# Sequence variants of a nanobody against ribosomal protein bL21

The target was large ribosomal subunit protein bL21 from Leptospira interrogans serogroup Icterohaemorrhagiae serovar Lai.

Target sequence: MYAIISVGNRQYKVTQDQEFLTEKTGKNAGESFDAKVLLFAESNNKVHIGQPELKTARVSLKVLEDVKGDKIHGYVYKRRKNYQKAWGHRQQLQKVKVVSLSAV

Starting nanobody sequence (numbered sequentially, not by an antibody scheme): QWQLVESGGGLVQAGGSLRLSCTASGFPFRGNHVGWYRQTAGNEREWVALILDDGRPAYADSVKGRFTISRDNAKNTVYLQMNSLKPEDTAVYYCTAMVEMPGPGLDTYWGQGTPVTVSS

Here is the predicted structure of the unmutated complex.
């Protein structure tokens, strides 16, 4: 049993109790929220797919902690294998856990 | 560098049939979710049909019984057989692949779109 969900502008294939990093959700650590569900595959081979969102399924996530990504630094130009100039900025991420999945 | 190349679109009368094809280069369809979305003017893209990574097909309710999705992994090609076409099926049809990355993340790829017009 798994679901494909959308959090921010990214999609994820998730199962019960899975932990993963995502972009900031707007929630604080300890808070839970429902993810936008795109697809839900049940264990009995039944699959539900949304148009575009599957509103009958629920996937609940809990924010575990805030996480910062690595800082990106500038680099030197070189042909098509070249570094590109990058900005010194850190991604703001959150670690989340799948606390429940329900098809209906 | 990967590509998705669609073909088979065109003009057809209501009740007619079309077969869309989509061929991937740079990554395999096997083991990934692949399928079709469509878009009418002024609307969001809507899901039409998908083959899951395990090979199970799934369809939107509006096309069940009329459309059939299939995959030929040796040719790295996915097909959409569209039968009993209706004017409401008029849209730009997009091939898509959701490729699993390390961890739970998915990268989603789209083709350029192939227009289908169903006349009454």
């Amino acid at each position: 049993m798994y679901a494909i969900i959308s959090v921010g502008n990214r999609q994820y294939k998730v199962t019960q109790d899975q932990e993963f990093l995502t972009e900031k959700t707007g929630k604080n650590a300890g808070e839970s929220f429902d993810a936008k569900v795109l697809l839900f595959a049940e264990s009995n081979n039944k699959v539900h797919i949304g148009q575009p969102e599957l509103k009958t399924a629920r996937v609940s996530l809990k924010v575990l902690e805030d996480v910062k990504g690595d800082k990106i630094h500038g680099y030197v130009y070189k042909r098509r294998k070249n570094y590109q100039k990058a900005w010194g900025h850190r991604q703001q991420l959150q670690k989340v856990k799948v606390v429940s999945l329900s098809a209906v | 560098q990967w590509q998705l190349v669609e073909s088979g679109g065109g003009l057809v009368q209501a009740g007619g049939s079309l077969r869309l094809s989509c061929t991937a280069s740079g990554f395999p369809f096997r083991g990934n979710h692949v399928g079709w979305y469509r878009q009418t003017a002024g609307n969001e893209r809507e899901w039409v049909a998908l083959i899951l990574d395990d090979g199970r097909p799934a369809y939107a309710d509006s096309v069940k019984g009329r459309f059939t999705i299939s995959r030929d992994n040796a040719k790295n090609t996915v097909y959409l057989q569209m039968n009993s076409l209706k004017p409401e099926d008029t849209a730009v049809y997009y091939c898509t692949a959701m490729v699993e990355m390390p961890g739970p993340g998915l990268d989603t790829y789209w083709g350029q779109g192939t227009p289908v017009t169903v006349s009454s």

All structures and binding effects were computed predictions, not measurements.

(1) G105A/L106F, made in CDR3 of the starting nanobody, weakened predicted binding. In the parent sequence, Leu106 lay against target Ile4 and Gln11 and shared a backbone hydrogen bond with Gln11, while Gly105 only grazed target Arg10, Gln11 and Tyr12. The double mutant could not be placed reliably on the target, and the loss could not be assigned to either mutation. Neither was kept.

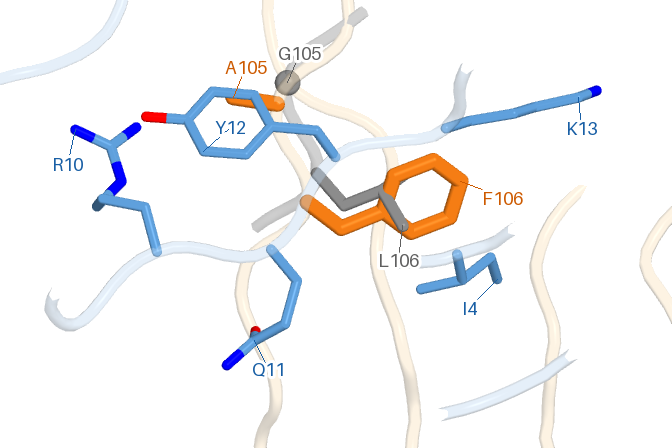
G105A/L106F near target Ile4, Arg10, Gln11, Tyr12 and Lys13, with old side chains in gray, new ones in orange and target residues in blue. Only one of the repeated predictions is pictured each time, with dashes for its possible hydrogen bonds; some don't hold up in repeat predictions, and the text doesn't count them.

(2) L106D also gave a predicted loss and was dropped. The design had no dependable pose, so the contacts of the aspartate were unknown. A carboxylate is costly to remove from water and was probably a poor substitute for leucine beside the nonpolar side chain of target Ile4.

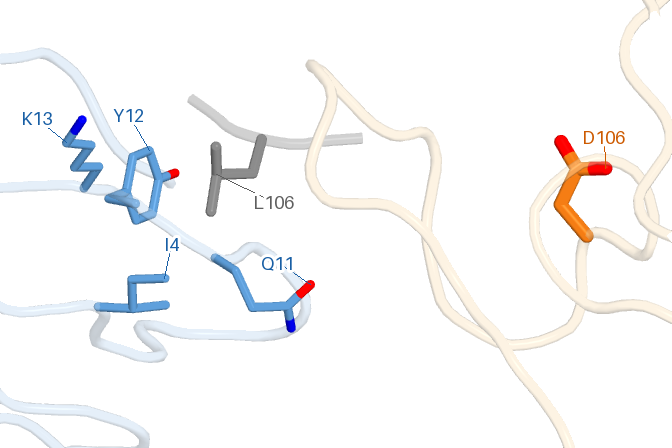
L106D laid onto the parent's pose, with target Ile4, Gln11, Tyr12 and Lys13.

(3) The A58R design was predicted to bind more weakly than the parent sequence. Ala58, in CDR2, had rested against target Val47 and Ile49. A long, charged side chain may have been hard to accommodate on this hydrophobic patch, although the modelled complex was too uncertain to confirm it. Alanine was retained.

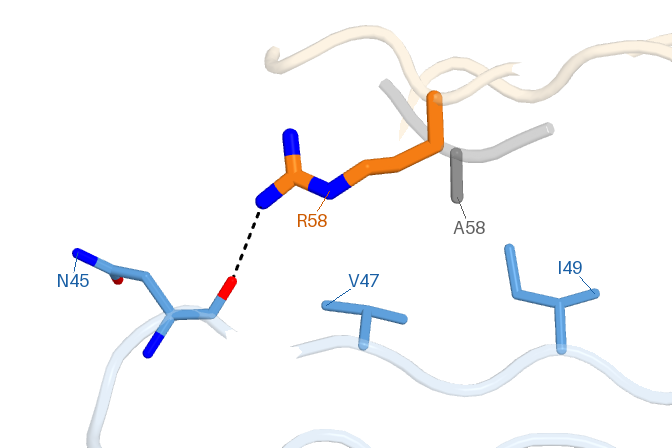
A58R with target Asn45, Val47 and Ile49.

(4) Predicted binding was weaker with R56F, which was not carried forward. Arg56 of CDR2 had lain against target Asn45, and no reliable arrangement emerged for the mutant. A rigid ring with no hydrogen-bond donors may have suited this polar neighbour less well than arginine did.

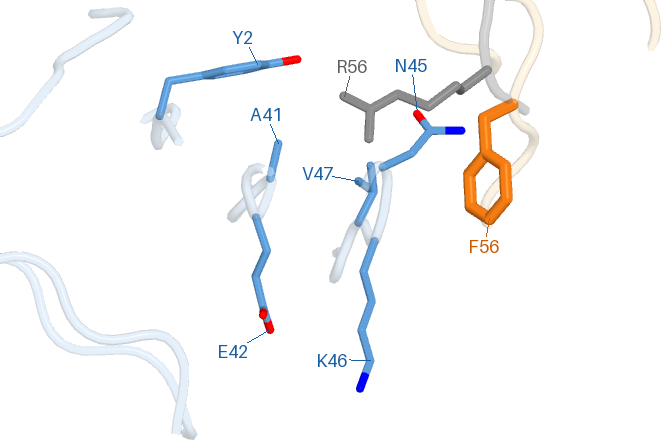
R56F with target Tyr2, Glu42, Asn45, Lys46 and Val47.

(5) R56K produced a predicted loss as well, and the parent sequence stayed unchanged. Lysine preserved the positive charge, so charge alone seemed insufficient at this position. The broader guanidinium group of arginine may have mattered for the contact with target Asn45, but the lysine design gave no trustworthy pose for comparison.

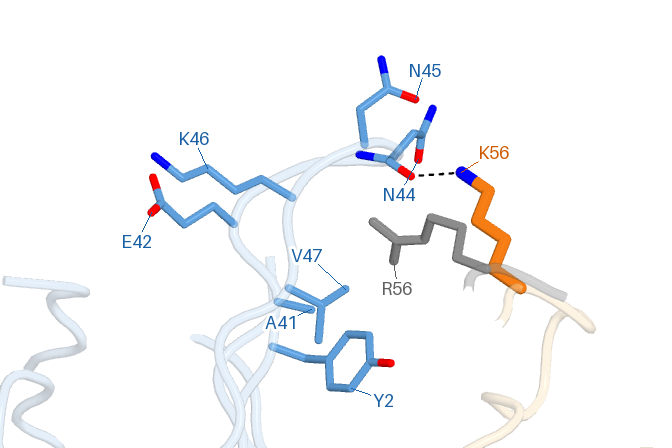
R56K with target Tyr2, Glu42, Asn44, Asn45 and Val47.

(6) G105R strengthened predicted binding, and this design became the parent sequence. Where glycine had hardly reached the target, Arg105 packed against target Tyr12, and neighbouring binder Leu106 gained contacts with target Tyr12 and Lys13. The new positive charge sat close to target Arg10, however, and binder Asp107 lost its salt bridge to that residue. The added packing apparently outweighed these electrostatic costs.

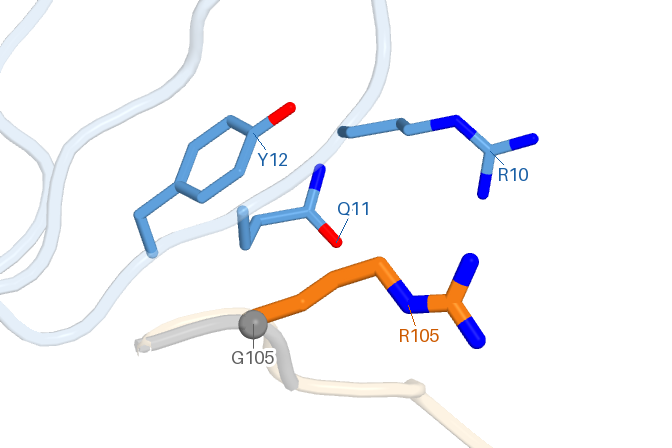
G105R with target Arg10, Gln11 and Tyr12.

(7) L106Q led to a predicted loss against the new parent sequence and was discarded. Glutamine kept the backbone hydrogen bond to target Gln11 and the packing with Ile4, Gln11 and Lys13, but not that with Tyr12. Elsewhere, binder His33 gained a contact with target Leu39, and binder Ala58 lost one with target Ile49. A polar amide probably filled this partly hydrophobic site less well than leucine.

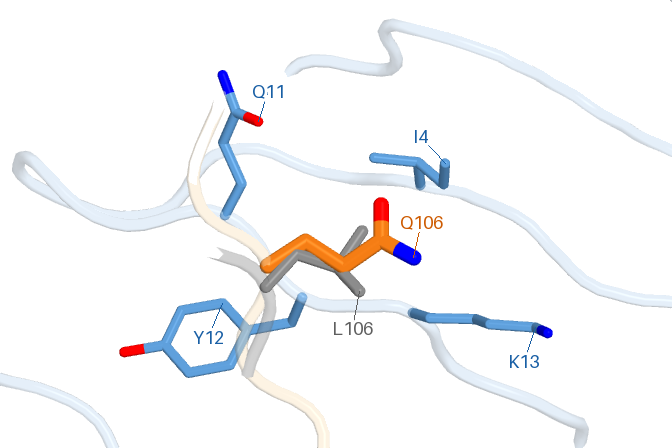
L106Q with target Ile4, Gln11, Tyr12 and Lys13.

(8) The H33F design was predicted to bind more tightly and replaced the parent sequence. His33, in CDR1, had formed a hydrogen bond to target Tyr2 and touched Ile4. Phenylalanine gave up that bond and packed against target Tyr2, Ile4 and Lys13, while binder Ala58 lost contact with target Ile49. Broader nonpolar contact appeared to be worth more here than the hydrogen bond.

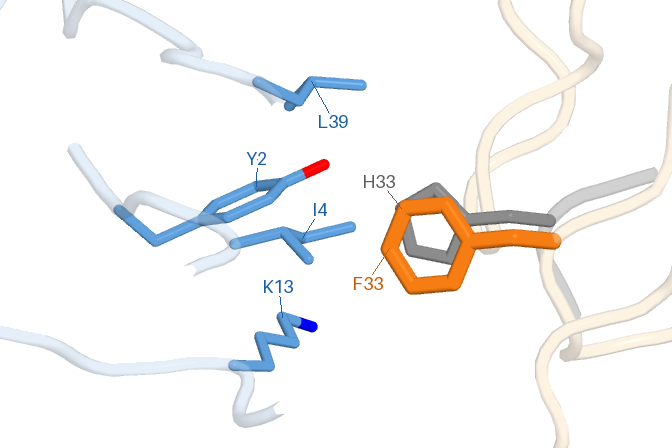
H33F with target Tyr2, Ile4, Lys13 and Leu39.

(9) L52H caused a large predicted loss and was rejected. Leu52 of CDR2 had packed against target Val47, whereas histidine found no stable partner on the target. Binder Phe33 also lost its contact with target Lys13. The size of the effect suggested that the aliphatic pairing of leucine and valine was an important anchor that a polar ring could not reproduce.

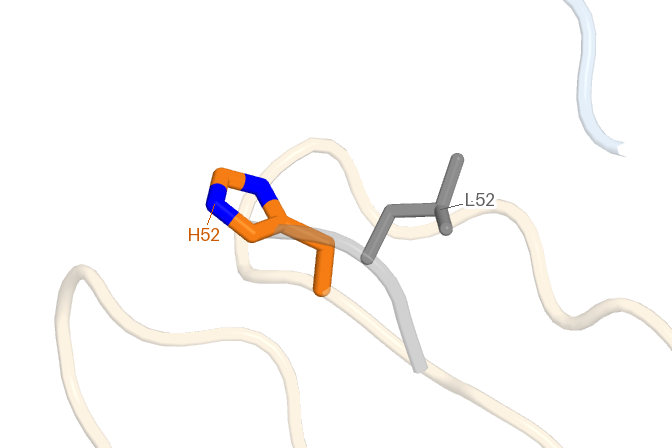
L52H, with the old binder laid onto the new pose and no target residue near enough to be drawn.

(10) Y59T left predicted binding essentially unchanged, and the parent sequence was kept. Both tyrosine and threonine at this CDR2 position only brushed target Ile49. That marginal contact probably explained why a much smaller side chain was tolerated.

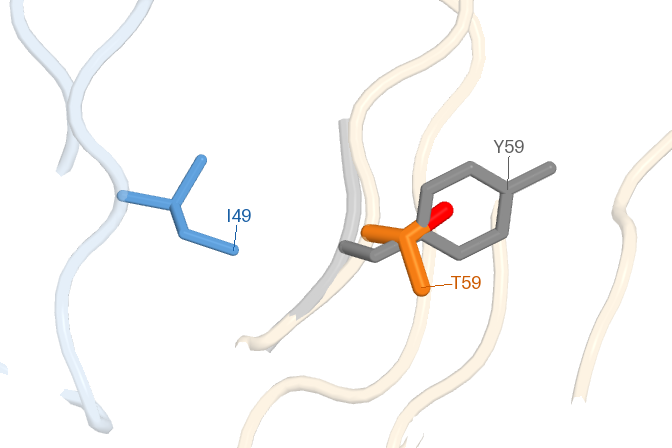
Y59T with target Ile49.

(11) Predicted binding was much weaker with L52D/L106F, and neither mutation was retained. The design altered two hydrophobic contacts at once, that of binder Leu52 with target Val47 and that of binder Leu106 with target Ile4, Gln11, Tyr12 and Lys13. No convincing pose was obtained. A charge beside the valine or an oversized ring at position 106 could each have contributed, but their effects were not separated.

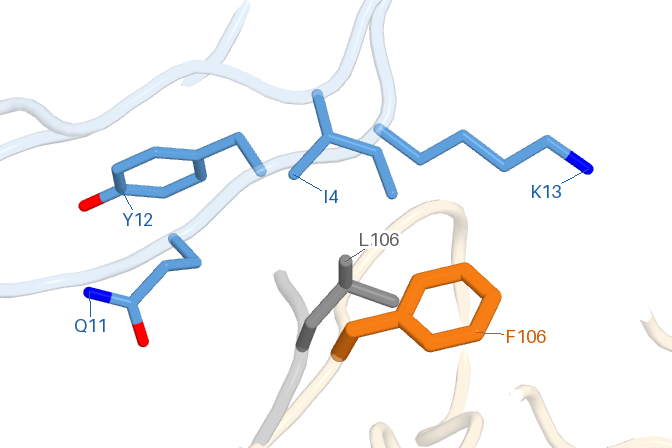
L106F from the double mutant laid onto the parent's pose, with target Ile4, Gln11, Tyr12 and Lys13.

(12) The F33Y/D53I design was predicted to bind far more weakly and was set aside. Tyr33 still touched target Ile4 and formed a hydrogen bond to Lys13, but lacked the packing of phenylalanine against Tyr2 and Lys13. In CDR2, Asp53 had formed a salt bridge with target Lys13, whereas isoleucine made no lasting contact. The new hydrogen bond apparently did not offset these losses, although the share of each mutation remained unknown.

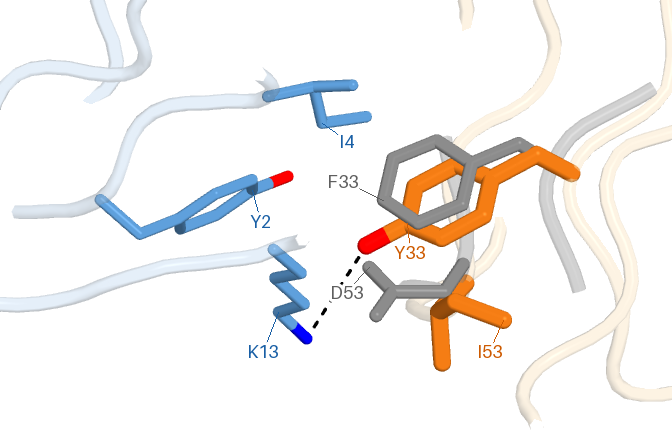
F33Y/D53I with target Tyr2, Ile4 and Lys13.

(13) F29V/E100Q gave a predicted gain, and both mutations entered the parent sequence. Neither phenylalanine nor valine at CDR1 position 29 made steady contact with the target. In CDR3, Glu100 had formed a salt bridge with target Lys13, which glutamine only skimmed. The contacts therefore did not explain the gain, and neither mutation could be credited alone.

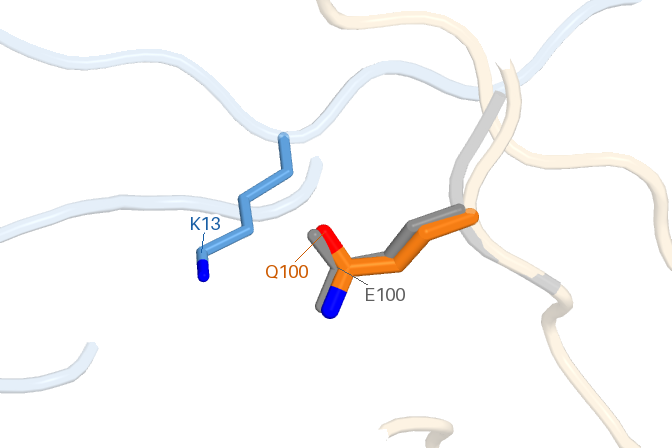
E100Q with target Lys13.

(14) L106D, now made in the updated parent sequence, caused a large predicted loss and was again dropped. The binder shifted on the target, and Asp106 exchanged the packing and backbone bond of leucine for a hydrogen bond to target Ser6 and a contact with Asn9. Binder Pro104 lost its contact with target Tyr12 and its backbone bond to Lys13. Binder Phe33 traded target Lys13 for Leu39, and binder Tyr37 engaged target Gly50. The rearrangement suggested that Leu106 helped hold CDR3 in register along the target strand.

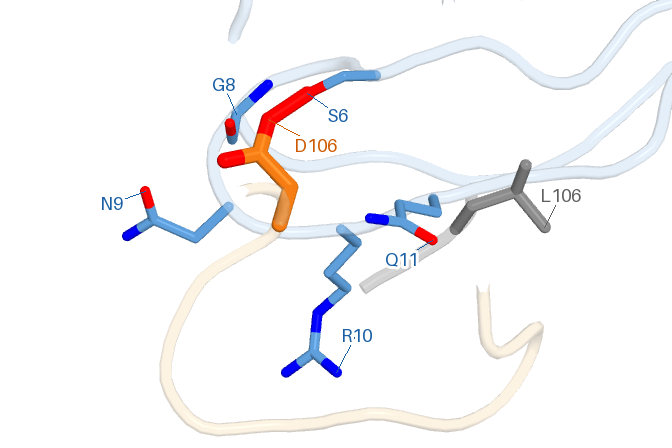
L106D, with the old binder laid onto the new pose, beside target Ser6, Gly8, Asn9, Arg10 and Gln11.

(15) F33I made predicted binding much weaker, so phenylalanine stayed. Its ring had spanned target Tyr2, Ile4 and Lys13, whereas isoleucine made only glancing contact with Ile4. Hydrophobicity alone thus seemed inadequate, and the site probably needed the reach and flat face of an aromatic ring.

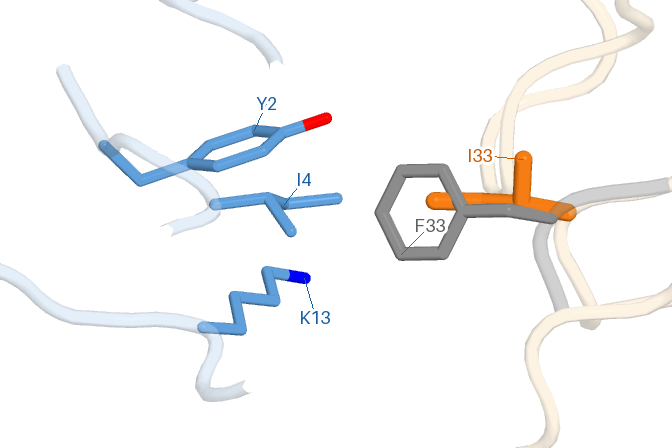
F33I with target Tyr2, Ile4 and Lys13.

(16) The P104D design was predicted to bind more weakly and was not kept. Asp104, in CDR3, preserved the backbone hydrogen bond with target Lys13 and added a hydrogen bond to Gln18. However, the packing of proline against target Tyr12 and Phe20 disappeared, as did the contact of binder Leu106 with target Lys13. The nonpolar proline ring probably suited the two aromatic side chains better and may also have stiffened the loop.

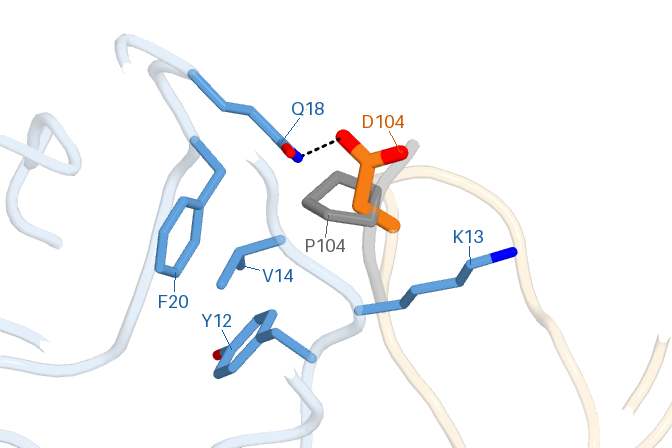
P104D with target Tyr12, Lys13, Val14, Gln18 and Phe20.

(17) Predicted binding was about the same with Q100A, and the parent sequence retained glutamine. Gln100 had scarcely touched target Lys13, and alanine made no consistent contact. The glutamine side chain therefore appeared to contribute little to the interface.

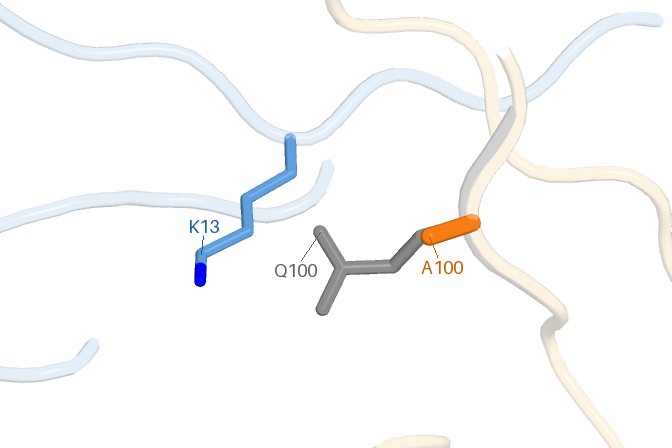
Q100A with target Lys13.

(18) L106N resulted in a large predicted loss and was rejected. Asparagine kept the backbone hydrogen bond and packing with target Gln11 but lost Ile4, Tyr12 and Lys13, while binder Phe33 gained a contact with target Leu39. As with glutamine at this position, the backbone bond survived a mutation that weakened predicted binding, suggesting that much of the value of Leu106 lay in its nonpolar side chain.

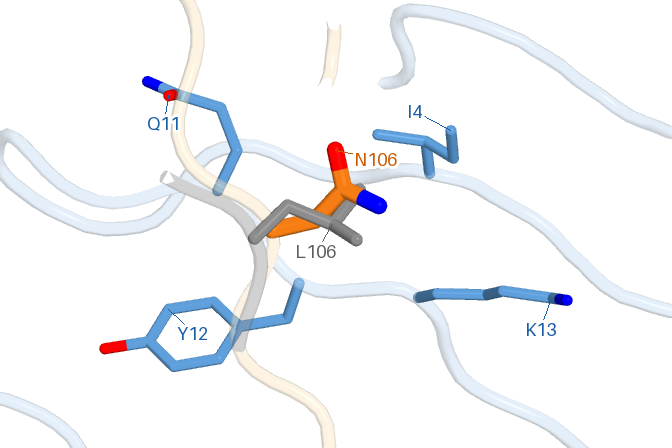
L106N with target Ile4, Gln11, Tyr12 and Lys13.

Design 13 was the best overall and differed from the starting nanobody by F29V/H33F/E100Q/G105R. It was predicted to bind far more tightly than the start, and its interface was modelled with confidence.

Final sequence: QWQLVESGGGLVQAGGSLRLSCTASGFPVRGNFVGWYRQTAGNEREWVALILDDGRPAYADSVKGRFTISRDNAKNTVYLQMNSLKPEDTAVYYCTAMVQMPGPRLDTYWGQGTPVTVSS

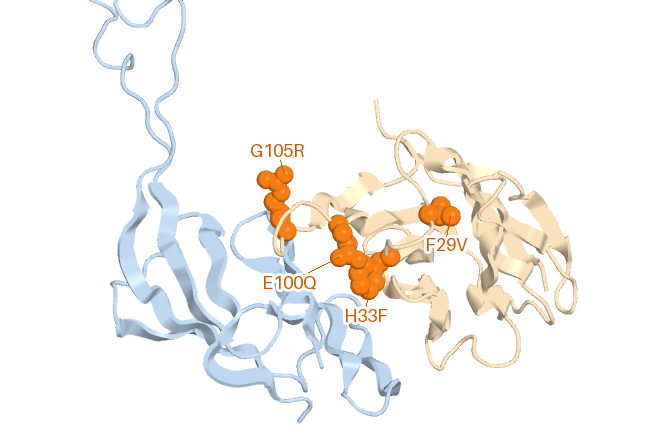
The whole final complex, with the target in pale blue, the binder in pale orange and side chains that differ from the start as orange spheres.

Overall, the predictions favored a binder whose CDR3 formed backbone hydrogen bonds with target Gln11 and Lys13 and covered the adjacent side chains. This called for proline at position 104 against target Tyr12 and Phe20, arginine in place of glycine at 105 to reach Tyr12, and leucine at 106 over Ile4 and the Gln11 to Lys13 segment. Outside CDR3, they favored a nonpolar aromatic ring at position 33 against target Tyr2, Ile4 and Lys13, leucine at 52 against Val47, and arginine at 56 beside Asn45. The final model also included binder Trp47 and Leu50 against target Ile49, binder Met98 against target Ile4, a hydrogen bond from binder Thr108 to target Gln11 and a salt bridge from binder Asp53 to target Lys13, none of which was tested by a single mutation.

The predictions disfavored polar or acidic replacements for binder Leu106, histidine at 52, aspartate at 104, isoleucine at 33, arginine at 58, and lysine or phenylalanine at 56, whereas positions 59 and 100 tolerated smaller side chains. On this surface they generally favored keeping well-fitted nonpolar packing over exchanging it for a new hydrogen bond.